The target is a DUF982 domain-containing protein from Starkeya sp. ORNL1.

Target sequence (residues cited without a prefix): MAQIRMNPVMVCEDNGFMRTLADVEGAALFMLHQWPRRYRGTKLHIAAQLAALAAMEGSGVGTPEEFRDAFIEAAGEADILTSIEKRRVARISQQRAVKR

Starting antibody Fv (heavy chain H: and light chain L:, each numbered sequentially): VH: EVQLQESGPSLVKPSQTLSLTCSVTGDSFEFQLYSWIRKFPGNKLEYMGYILDDGFTVYHPSLKSRISITRDTSKNQYYLQLNSVTTEDTATYYCARGLYRYWGQGTSVTVSS VL: DIVLTQSPATLSVTPGDSVSLSCRASQSVSRYLHWYQQKSHESPRLLIKYTNSRESGIPSRFSGSGSGTDFTLSINSVETEDFGMYFCQQIVDPHFTFGGGTKLEIK

Computed backbone of the complex, before any changes:
């Protein structure tokens, strides 16, 4: 069974170490088991879980990239994105704001 | 192949609690969503709510005070409890798995004195 | 919650006619809109997922289009087996909702 790949996202674990998430299933399991308690069940956390389901169930219509975007929003809310990921997100927002 | 089967009473008296069970077979992946949907006699569908694999639930706002969706993962069963039913809860009840694909056959429930 | 308004409520046609069913959302649902068919005493059957992706086993006479707030299910040359209820569903808001349905019936 093929892994559903996504562009990597780097997150901070409880222990202070970085972890790289590069597939939809791995990131989804992170949301189930390692998500900060204060941010479980928020709108963004639920939305990211729904997007993961769409990517895993879709016949190419739910995309890993859409899941990745939802995951990053939820992880930003939970304050577990690494400095590298925060800079990537800032660059994408800047590029989108300039391009019309 | 994933199969879902609803079970429970076909007749419930007003003010009682409606309790239904969804039995799931053929499940192969841990990360899932299980839901309850009902169809009223006027052919209207209502998404009652769902339970995510981490145990969080989302309920239709109009039902939030009287609905409970729970699970027993060791039995691969999912449960609906609807408290304080009235005749307006008469419907066909379906369980479903995932965002759109797998539906049970449905079970008809009548709420009547 | 996102309200889905389906029109018309009832559509009476002769087999062989082509029809379009409308679903309008109270706010954008992007492309996250599904279409189901339900015949009497059956479970809902997925026809179209994500606006325009036909589910496996669904005849090519069914197609979906639209985006954002306006969506259409088209049935090209209705067959007698197509009569029944049609529902749209959104999955953008965590409180998933269905439209009120369109009944397709024989004229």
């Amino acid at each position: 069974m093929a892994q559903i790949r996504m562009n990597p996202v780097m997150v901070c674990e409880d222990n202070g170490f970085m972890r790289t998430l590069a597939d939809v299933e791995g990131a989804a399991l992170f949301m189930l088991h390692q998500w900060p308690r204060r941010y479980r069940g928020t709108k963004l956390h639920i939305a990211a879980q729904l997007a993961a389901l769409a990517a895993m169930e879709g016949s190419g219509v739910g995309t890993p990239e859409e899941f990745r975007d939802a995951f990053i929003e939820a992880a930003g809310e939970a304050d577990i994105l690494t400095s590298i990921e925060k800079r990537r997100v800032a660059r994408i927002s800047q590029q989108r704001a300039v391009k019309r | 192949e994933v199969q879902l089967q609803e079970s429970g009473p076909s007749l419930v008296k007003p003010s009682q609690t409606l309790s239904l069970t969804c039995s799931v077979t053929g499940d192969s992946f841990e990360f899932q969503l299980y839901s309850w949907i009902r169809k009223f006699p006027g052919n209207k569908l209502e998404y009652m709510g769902y339970i995510l694999d981490d145990g969080f639930t989302v309920y239709h706002p109009s039902l939030k005070s009287r609905i409970s969706i729970t699970r027993d993962t060791s039995k691969n069963q999912y449960y609906l409890q609807l408290n304080s039913v009235t005749t307006e809860d008469t419907a066909t009840y379906y369980c479903a798995r995932g965002l759109y694909r797998y539906w049970g056959q449905g079970t008809s429930v009548t709420v009547s004195s | 919650d996102i309200v889905l308004t389906q029109s018309p409520a009832t559509l009476s046609v002769t087999p062989g006619d082509s029809v379009s069913l409308s679903c309008r959302a109270s706010q954008s649902v992007s492309r996250y809109l599904h279409w189901y068919q339900q015949k009497s005493h059956e479970s809902p059957r997925l026809l179209i997922k994500y606006t325009n992706s036909r589910e496996s086993g669904i005849p090519s006479r069914f197609s979906g289009s639209g985006s954002g707030t306006d969506f259409t299910l088209s049935i090209n040359s209705v067959e007698t087996e197509d009569f029944g209820m049609y529902f749209c569903q959104q999955i953008v808001d965590p409180h998933f909702t269905f439209g009120g349905g369109t009944k397709l019936e024989i004229k």

All structures and binding outcomes here are computed rather than measured.

With H:L33I, H:F56Y and H:G98R, predicted binding deteriorates sharply. In the starting design, H:L33 in CDR-H1 rests on L53, H:F56 in CDR-H2 lies against G41, and H:G98 in CDR-H3 grazes E57. The variant has no reliable pose, so we cannot tell which edit does the damage.

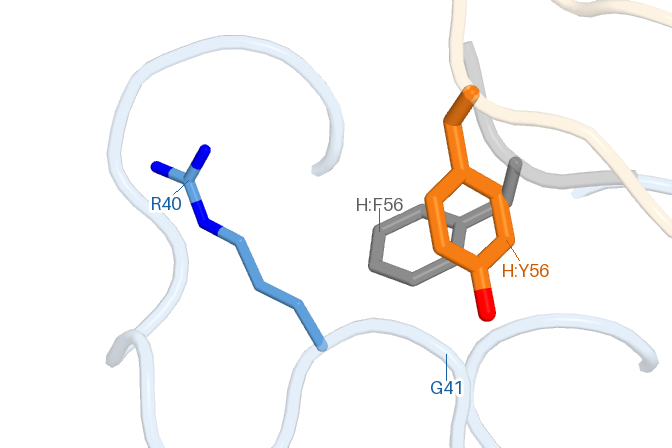
H:F56Y near R40 and G41, overlaid on the earlier pose, with the old side chain gray, the new one orange and target residues blue. Here and below, any dashes link polar atoms that lie close in one sampled model; a bond that most other predictions lack is treated as absent in the text.

Against the running best, the design with H:F29Q, H:Y50D and H:G98R loses heavily on predicted affinity. H:F29 has no stable contact to lose, but H:Y50 covers L50, a leucine that aspartate would suit poorly. Arginine near E57 looks attractive on charge alone, yet no dependable pose emerges to support that pairing.

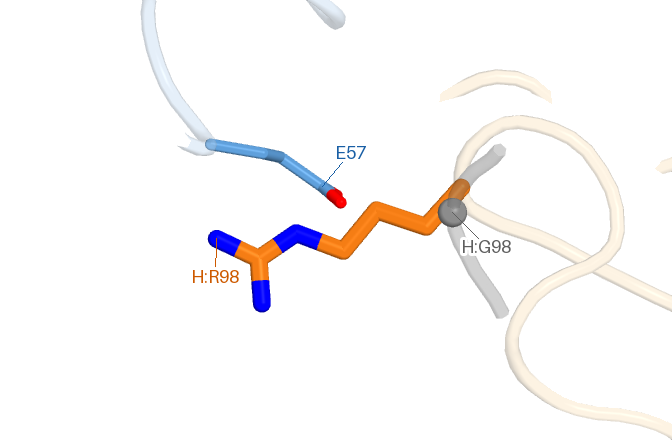
H:G98R beside target E57.

With H:F31M, H:G98K and L:F96L, the binder likely ranks far below the running best. H:F31 spans A28, Q49, A52, L53 and M56, while L:F96 in CDR-L3 presses on L50. Removing both rings may thin the hydrophobic packing, though the new pose is too uncertain to say.

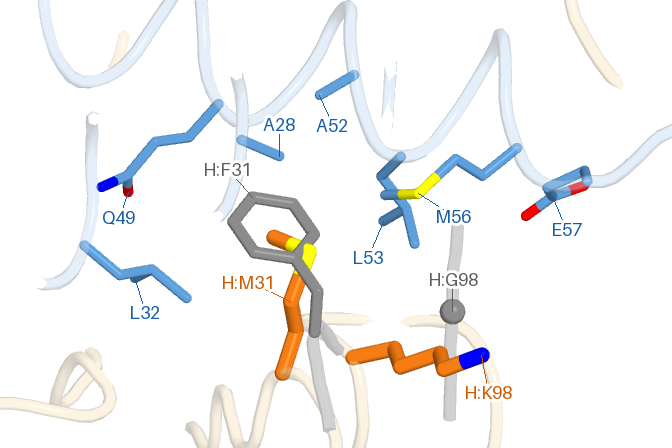
H:F31M and H:G98K with A28, L32, Q49, A52, L53, M56 and E57.

The modelled interaction of the L:Y50Q variant keeps the strength of the running best. This CDR-L2 tyrosine lies on A54 and V61; glutamine instead meets G60 and V61 and hydrogen-bonds to the V61 backbone. H:R101 gains a salt bridge to E57, while H:Y100 and L:R31 lose backbone hydrogen bonds to the target. The exchanges appear to cancel.

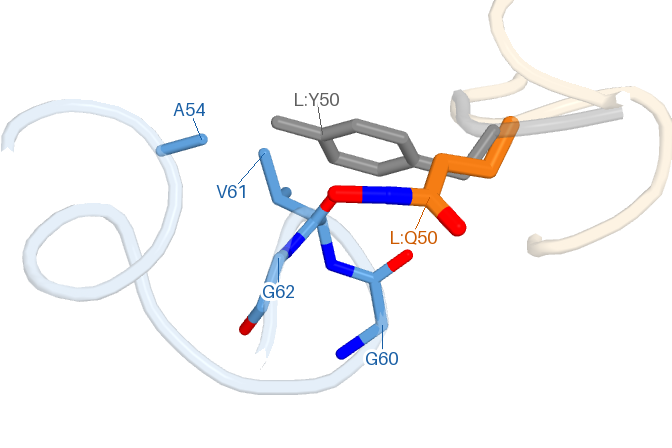
L:Y50Q among A54, G60, V61 and G62.

Applied to the running best, H:L33Q, H:D53W and H:G98K are together predicted to be binding-neutral. Where aspartate only brushed L32, tryptophan covers A28, L32, Q49, A52 and L53 and hydrogen-bonds to Q49. However, H:F31 gives up Q49, A52 and L53 for E25 and L29, so the tryptophan seems mostly to take over occupied ground. H:Q33 scarcely reaches L53, and H:K98 finds no steady partner. A long positive side chain at H:98 can evidently be tolerated.

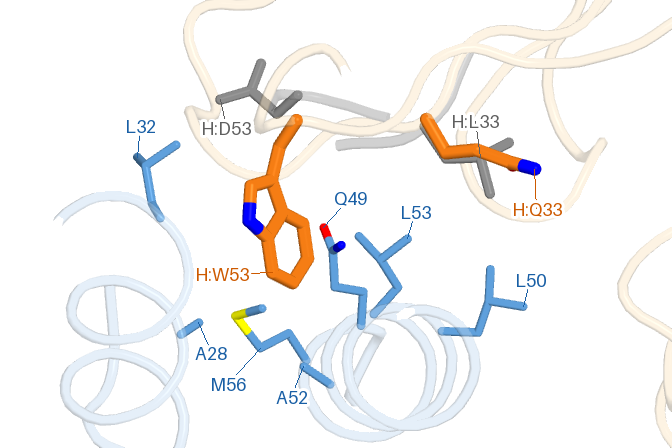
H:D53W and H:L33Q with A28, L32, Q49, L50, A52, L53 and M56.

The edits H:L33R, H:L52F and L:R31H make the predicted hold on the target much looser. H:L33R puts a charge beside hydrophobic L53, and H:L52F adds bulk where leucine skims I46, Q49, L50 and L53. In CDR-L1, L:R31H replaces an arginine that bonds to the V61 backbone and pairs with E66. Without a trustworthy pose, the cause stays open.

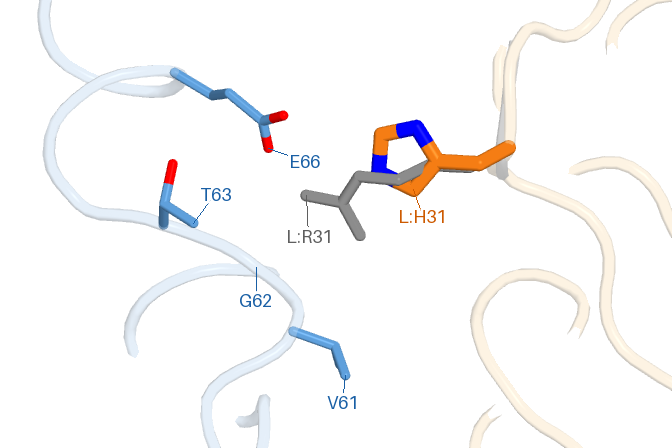
L:R31H, overlaid on the earlier pose, near V61, G62, T63 and E66.

For the L:Y50F variant, binding probably persists unchanged. Phenylalanine keeps the packing on A54 and V61 and adds G58, which suggests that the tyrosine hydroxyl contributes little in this setting.

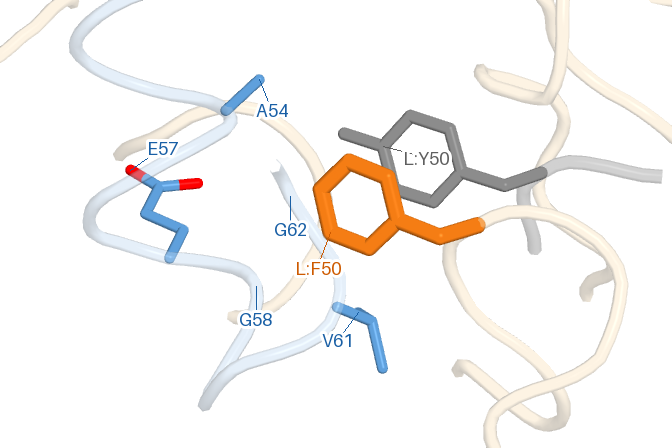
L:Y50F with A54, E57, G58, V61 and G62.

The design with H:F31Y, H:F56Y and L:Y32T loses to the running best on predicted affinity. Hydroxyls are added to the rings on the patch around L53 and at G41, while threonine is probably too short to replace the hydrogen bond from L:Y32 to E66. The pose is unreliable, so these remain possibilities.

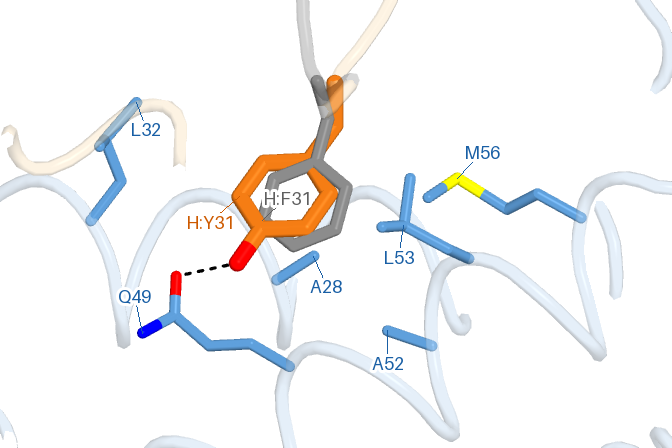
H:F31Y with A28, L32, Q49, A52, L53 and M56.

With H:G98R, H:R101D and L:S53N, the binder likely ranks below the running best. H:R101 hydrogen-bonds to the E57 backbone, and aspartate would bring like charges together there. L:S53 makes only glancing contact with V61. No convincing pose is found, and although every design carrying H:G98R has fallen, none isolates it.

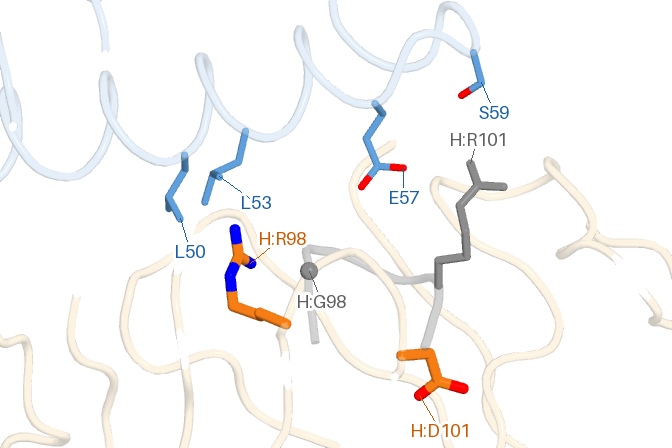
H:G98R and H:R101D near L50, L53, E57 and S59.

The modelled interaction with H:D53G, L:R31G and L:D93G gains strength over the running best. H:G53 still just brushes L32, and L:G93 comes lightly against L50, where aspartate had no steady contact. L:G31 gives up the bonds to V61 and E66, H:Y100 and H:R101 lose theirs to the E57 backbone, and L:Y50 picks up G60. These contacts do not explain the gain; perhaps shedding charged side chains lets the loops settle more easily. All three edits are carried forward.

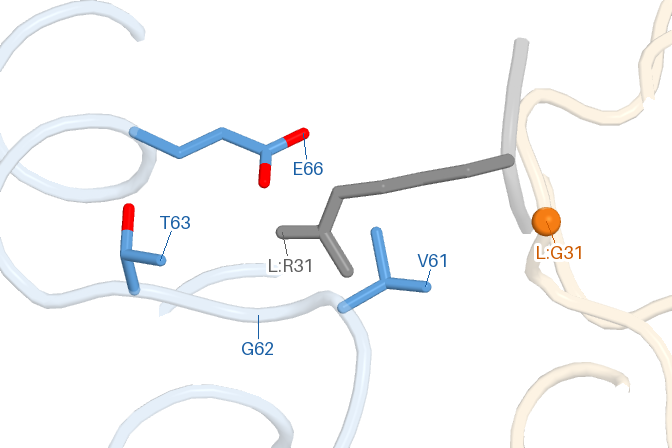
L:R31G near V61, G62, T63 and E66.

Applied to this new running best, L:P94I is computed to be binding-neutral. Proline in CDR-L3 now only grazes I46, whereas isoleucine lies against I46, A47 and L50. The chemistry suits this nonpolar helix face, but L:Y50 loses G60, and the edit is not kept.

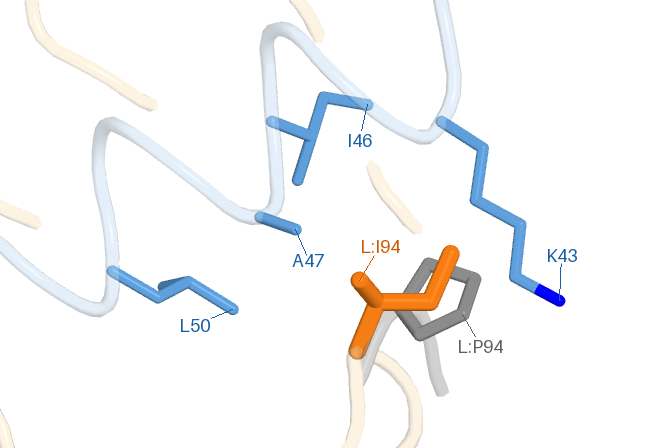
L:P94I with K43, I46, A47 and L50.

The edits H:G53D, H:D54R and L:S30Q leave the predicted hold much looser. H:R54 keeps the packing on L32 and adds a hydrogen bond to target H33, while H:E30 loses L29 and L:Y50 loses G60. The restored H:D53 only skims L32, and L:Q30 trades a faint contact with V61 for one with E66. A new hydrogen bond is no guarantee of a better design.

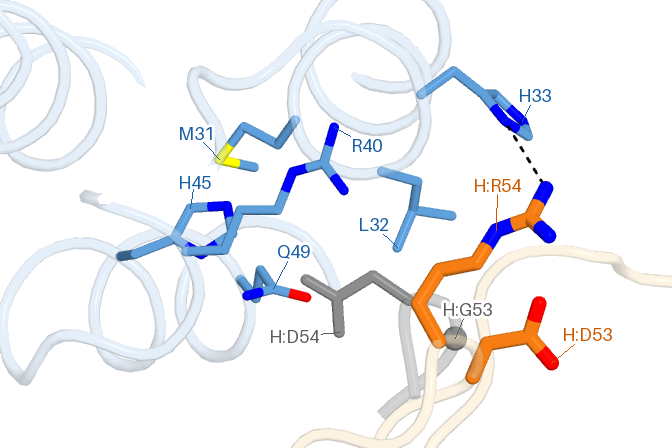
H:D54R and H:G53D with M31, L32, H33, R40, H45 and Q49.

For the L:V92T variant, binding probably stays as it is. Valine and threonine have similar shapes and both only skirt L50, so the added hydroxyl seems to matter little. L:Y50 again loses G60.

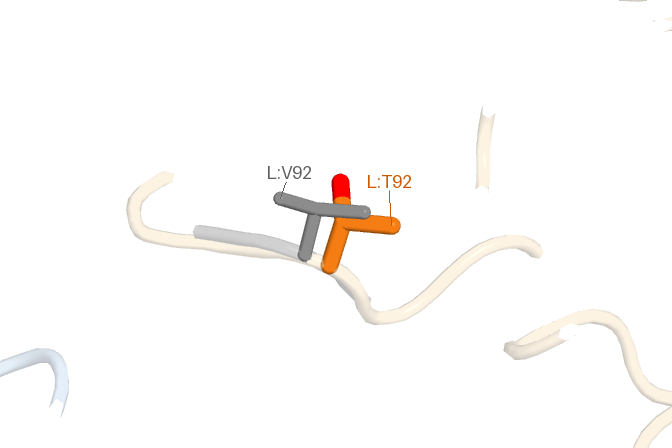
L:V92T, with no target residue close enough to draw.

Against the running best, the design with H:G53T, H:F56Y and H:L99V loses on predicted affinity. Threonine settles on L32, and tyrosine keeps G41 and I46 while hydrogen-bonding to the G41 backbone. In CDR-H3, however, the shorter valine retains E57 but no longer reaches L53 or A54. That lost packing is a plausible cause, though H:F56Y has also appeared only in losing designs.

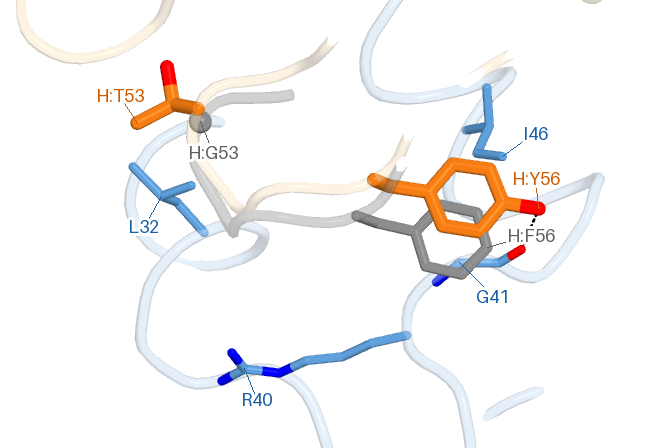
H:F56Y and H:G53T with L32, R40, G41 and I46.

With H:D54R, L:S30Y and L:Y50F, the binder likely ranks far below the running best. H:R54 moves from L32 to target H33, L:Y30 loses serine's slight touch on V61, and L:F50 keeps V61 while swapping G60 for S59. L:Y50F was neutral earlier, and both designs with H:D54R fall steeply. Suspicion therefore rests on the arginine, perhaps for its bulk or its charge near R40, though it is never tested alone.

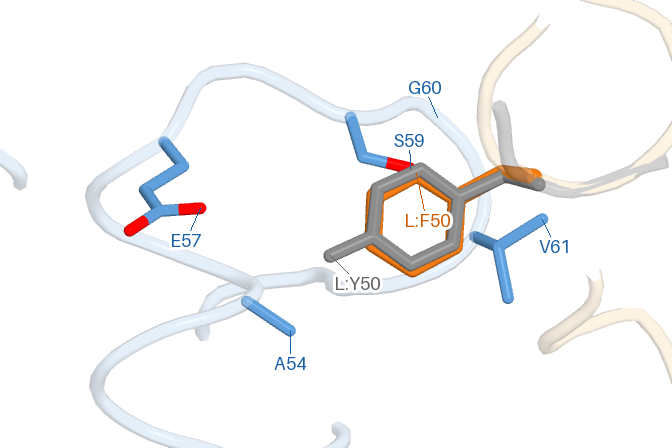
L:Y50F with A54, E57, S59, G60 and V61.

The modelled interaction with H:F31I, H:Q32D and L:P94I gains strength over the running best. H:I31 keeps A28 and M56, gives up M31, L32, Q49, A52 and L53, and reaches E25 and L29. H:D32, like the glutamine, hardly meets L53. L:I94 covers K43, I46, A47 and L50, and H:L52 gains Q49. Since L:P94I alone was neutral, the gain probably involves the CDR-H1 edits, on their own or in concert with it. All three are kept.

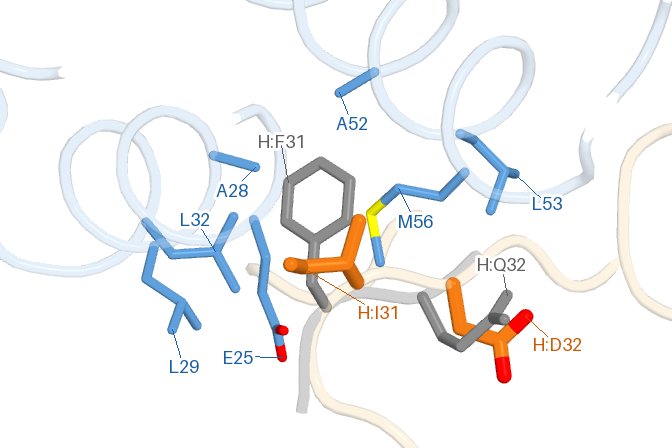
H:F31I and H:Q32D with E25, A28, L29, L32, A52, L53 and M56.

Applied to the running best, H:F56S favors predicted binding. Phenylalanine lies against R40 and G41, whereas serine leaves them and sits on I46. H:L99 loses its backbone hydrogen bond to E57. The contacts do not clearly explain the gain, but a small polar group may fit this edge more comfortably than a ring. The edit is kept.

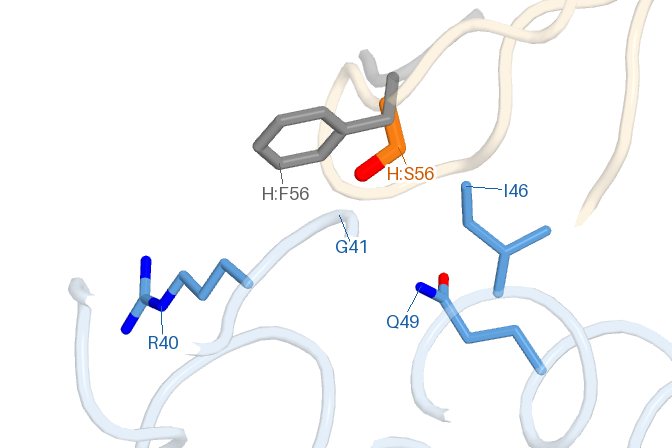
H:F56S with R40, G41, I46 and Q49.

This last design is the overall best, with a confidently modelled interface and far stronger predicted binding than the start. It carries H:F31I, H:Q32D, H:D53G, H:F56S, L:R31G, L:D93G and L:P94I.

Final sequence: VH: EVQLQESGPSLVKPSQTLSLTCSVTGDSFEIDLYSWIRKFPGNKLEYMGYILGDGSTVYHPSLKSRISITRDTSKNQYYLQLNSVTTEDTATYYCARGLYRYWGQGTSVTVSS VL: DIVLTQSPATLSVTPGDSVSLSCRASQSVSGYLHWYQQKSHESPRLLIKYTNSRESGIPSRFSGSGSGTDFTLSINSVETEDFGMYFCQQIVGIHFTFGGGTKLEIK

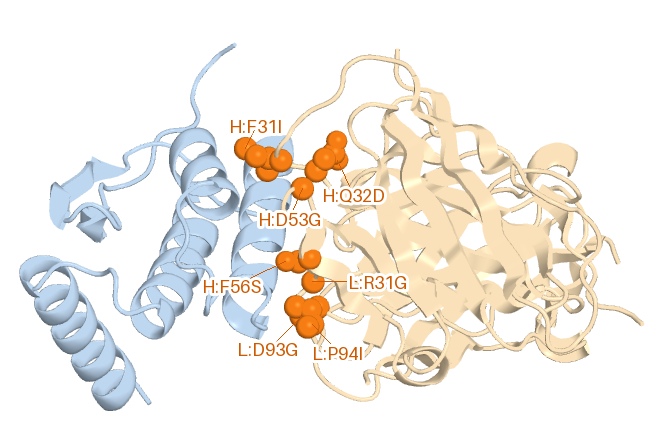
The final complex, with the target pale blue, the binder pale orange and side chains changed from the start as orange spheres.

The predictions favor hydrophobic cover for the target's helical face. H:I31 lies across E25, A28, L29, L53 and M56; H:L33 meets L53; and H:L99 reaches L53 and A54. H:Y50, L:F96 and L:I94 surround L50, while H:L52, H:V58 and L:I94 gather on I46. Aliphatic side chains suit H:31 and L:94, and leucine's reach seems useful at H:99.

Around this core, the predictions favor keeping the polar partners: H:E30 with target H33, H:D54 with Q49, H:Y100 with E57 and L:Y32 with E66. L:Y50 also bonds to E57 and covers V61, though that position has accepted glutamine and phenylalanine. Small side chains are favored at H:56, where serine helps on its own, and as a group at H:53, L:31 and L:93.

The predictions argue against arginine at H:54 or H:98, tyrosine at H:56 and shortening H:L99, although each was tried only alongside other edits. They also caution against adding contacts for their own sake, since both gains from multiple edits, and the gain from H:F56S, come with some contacts given up.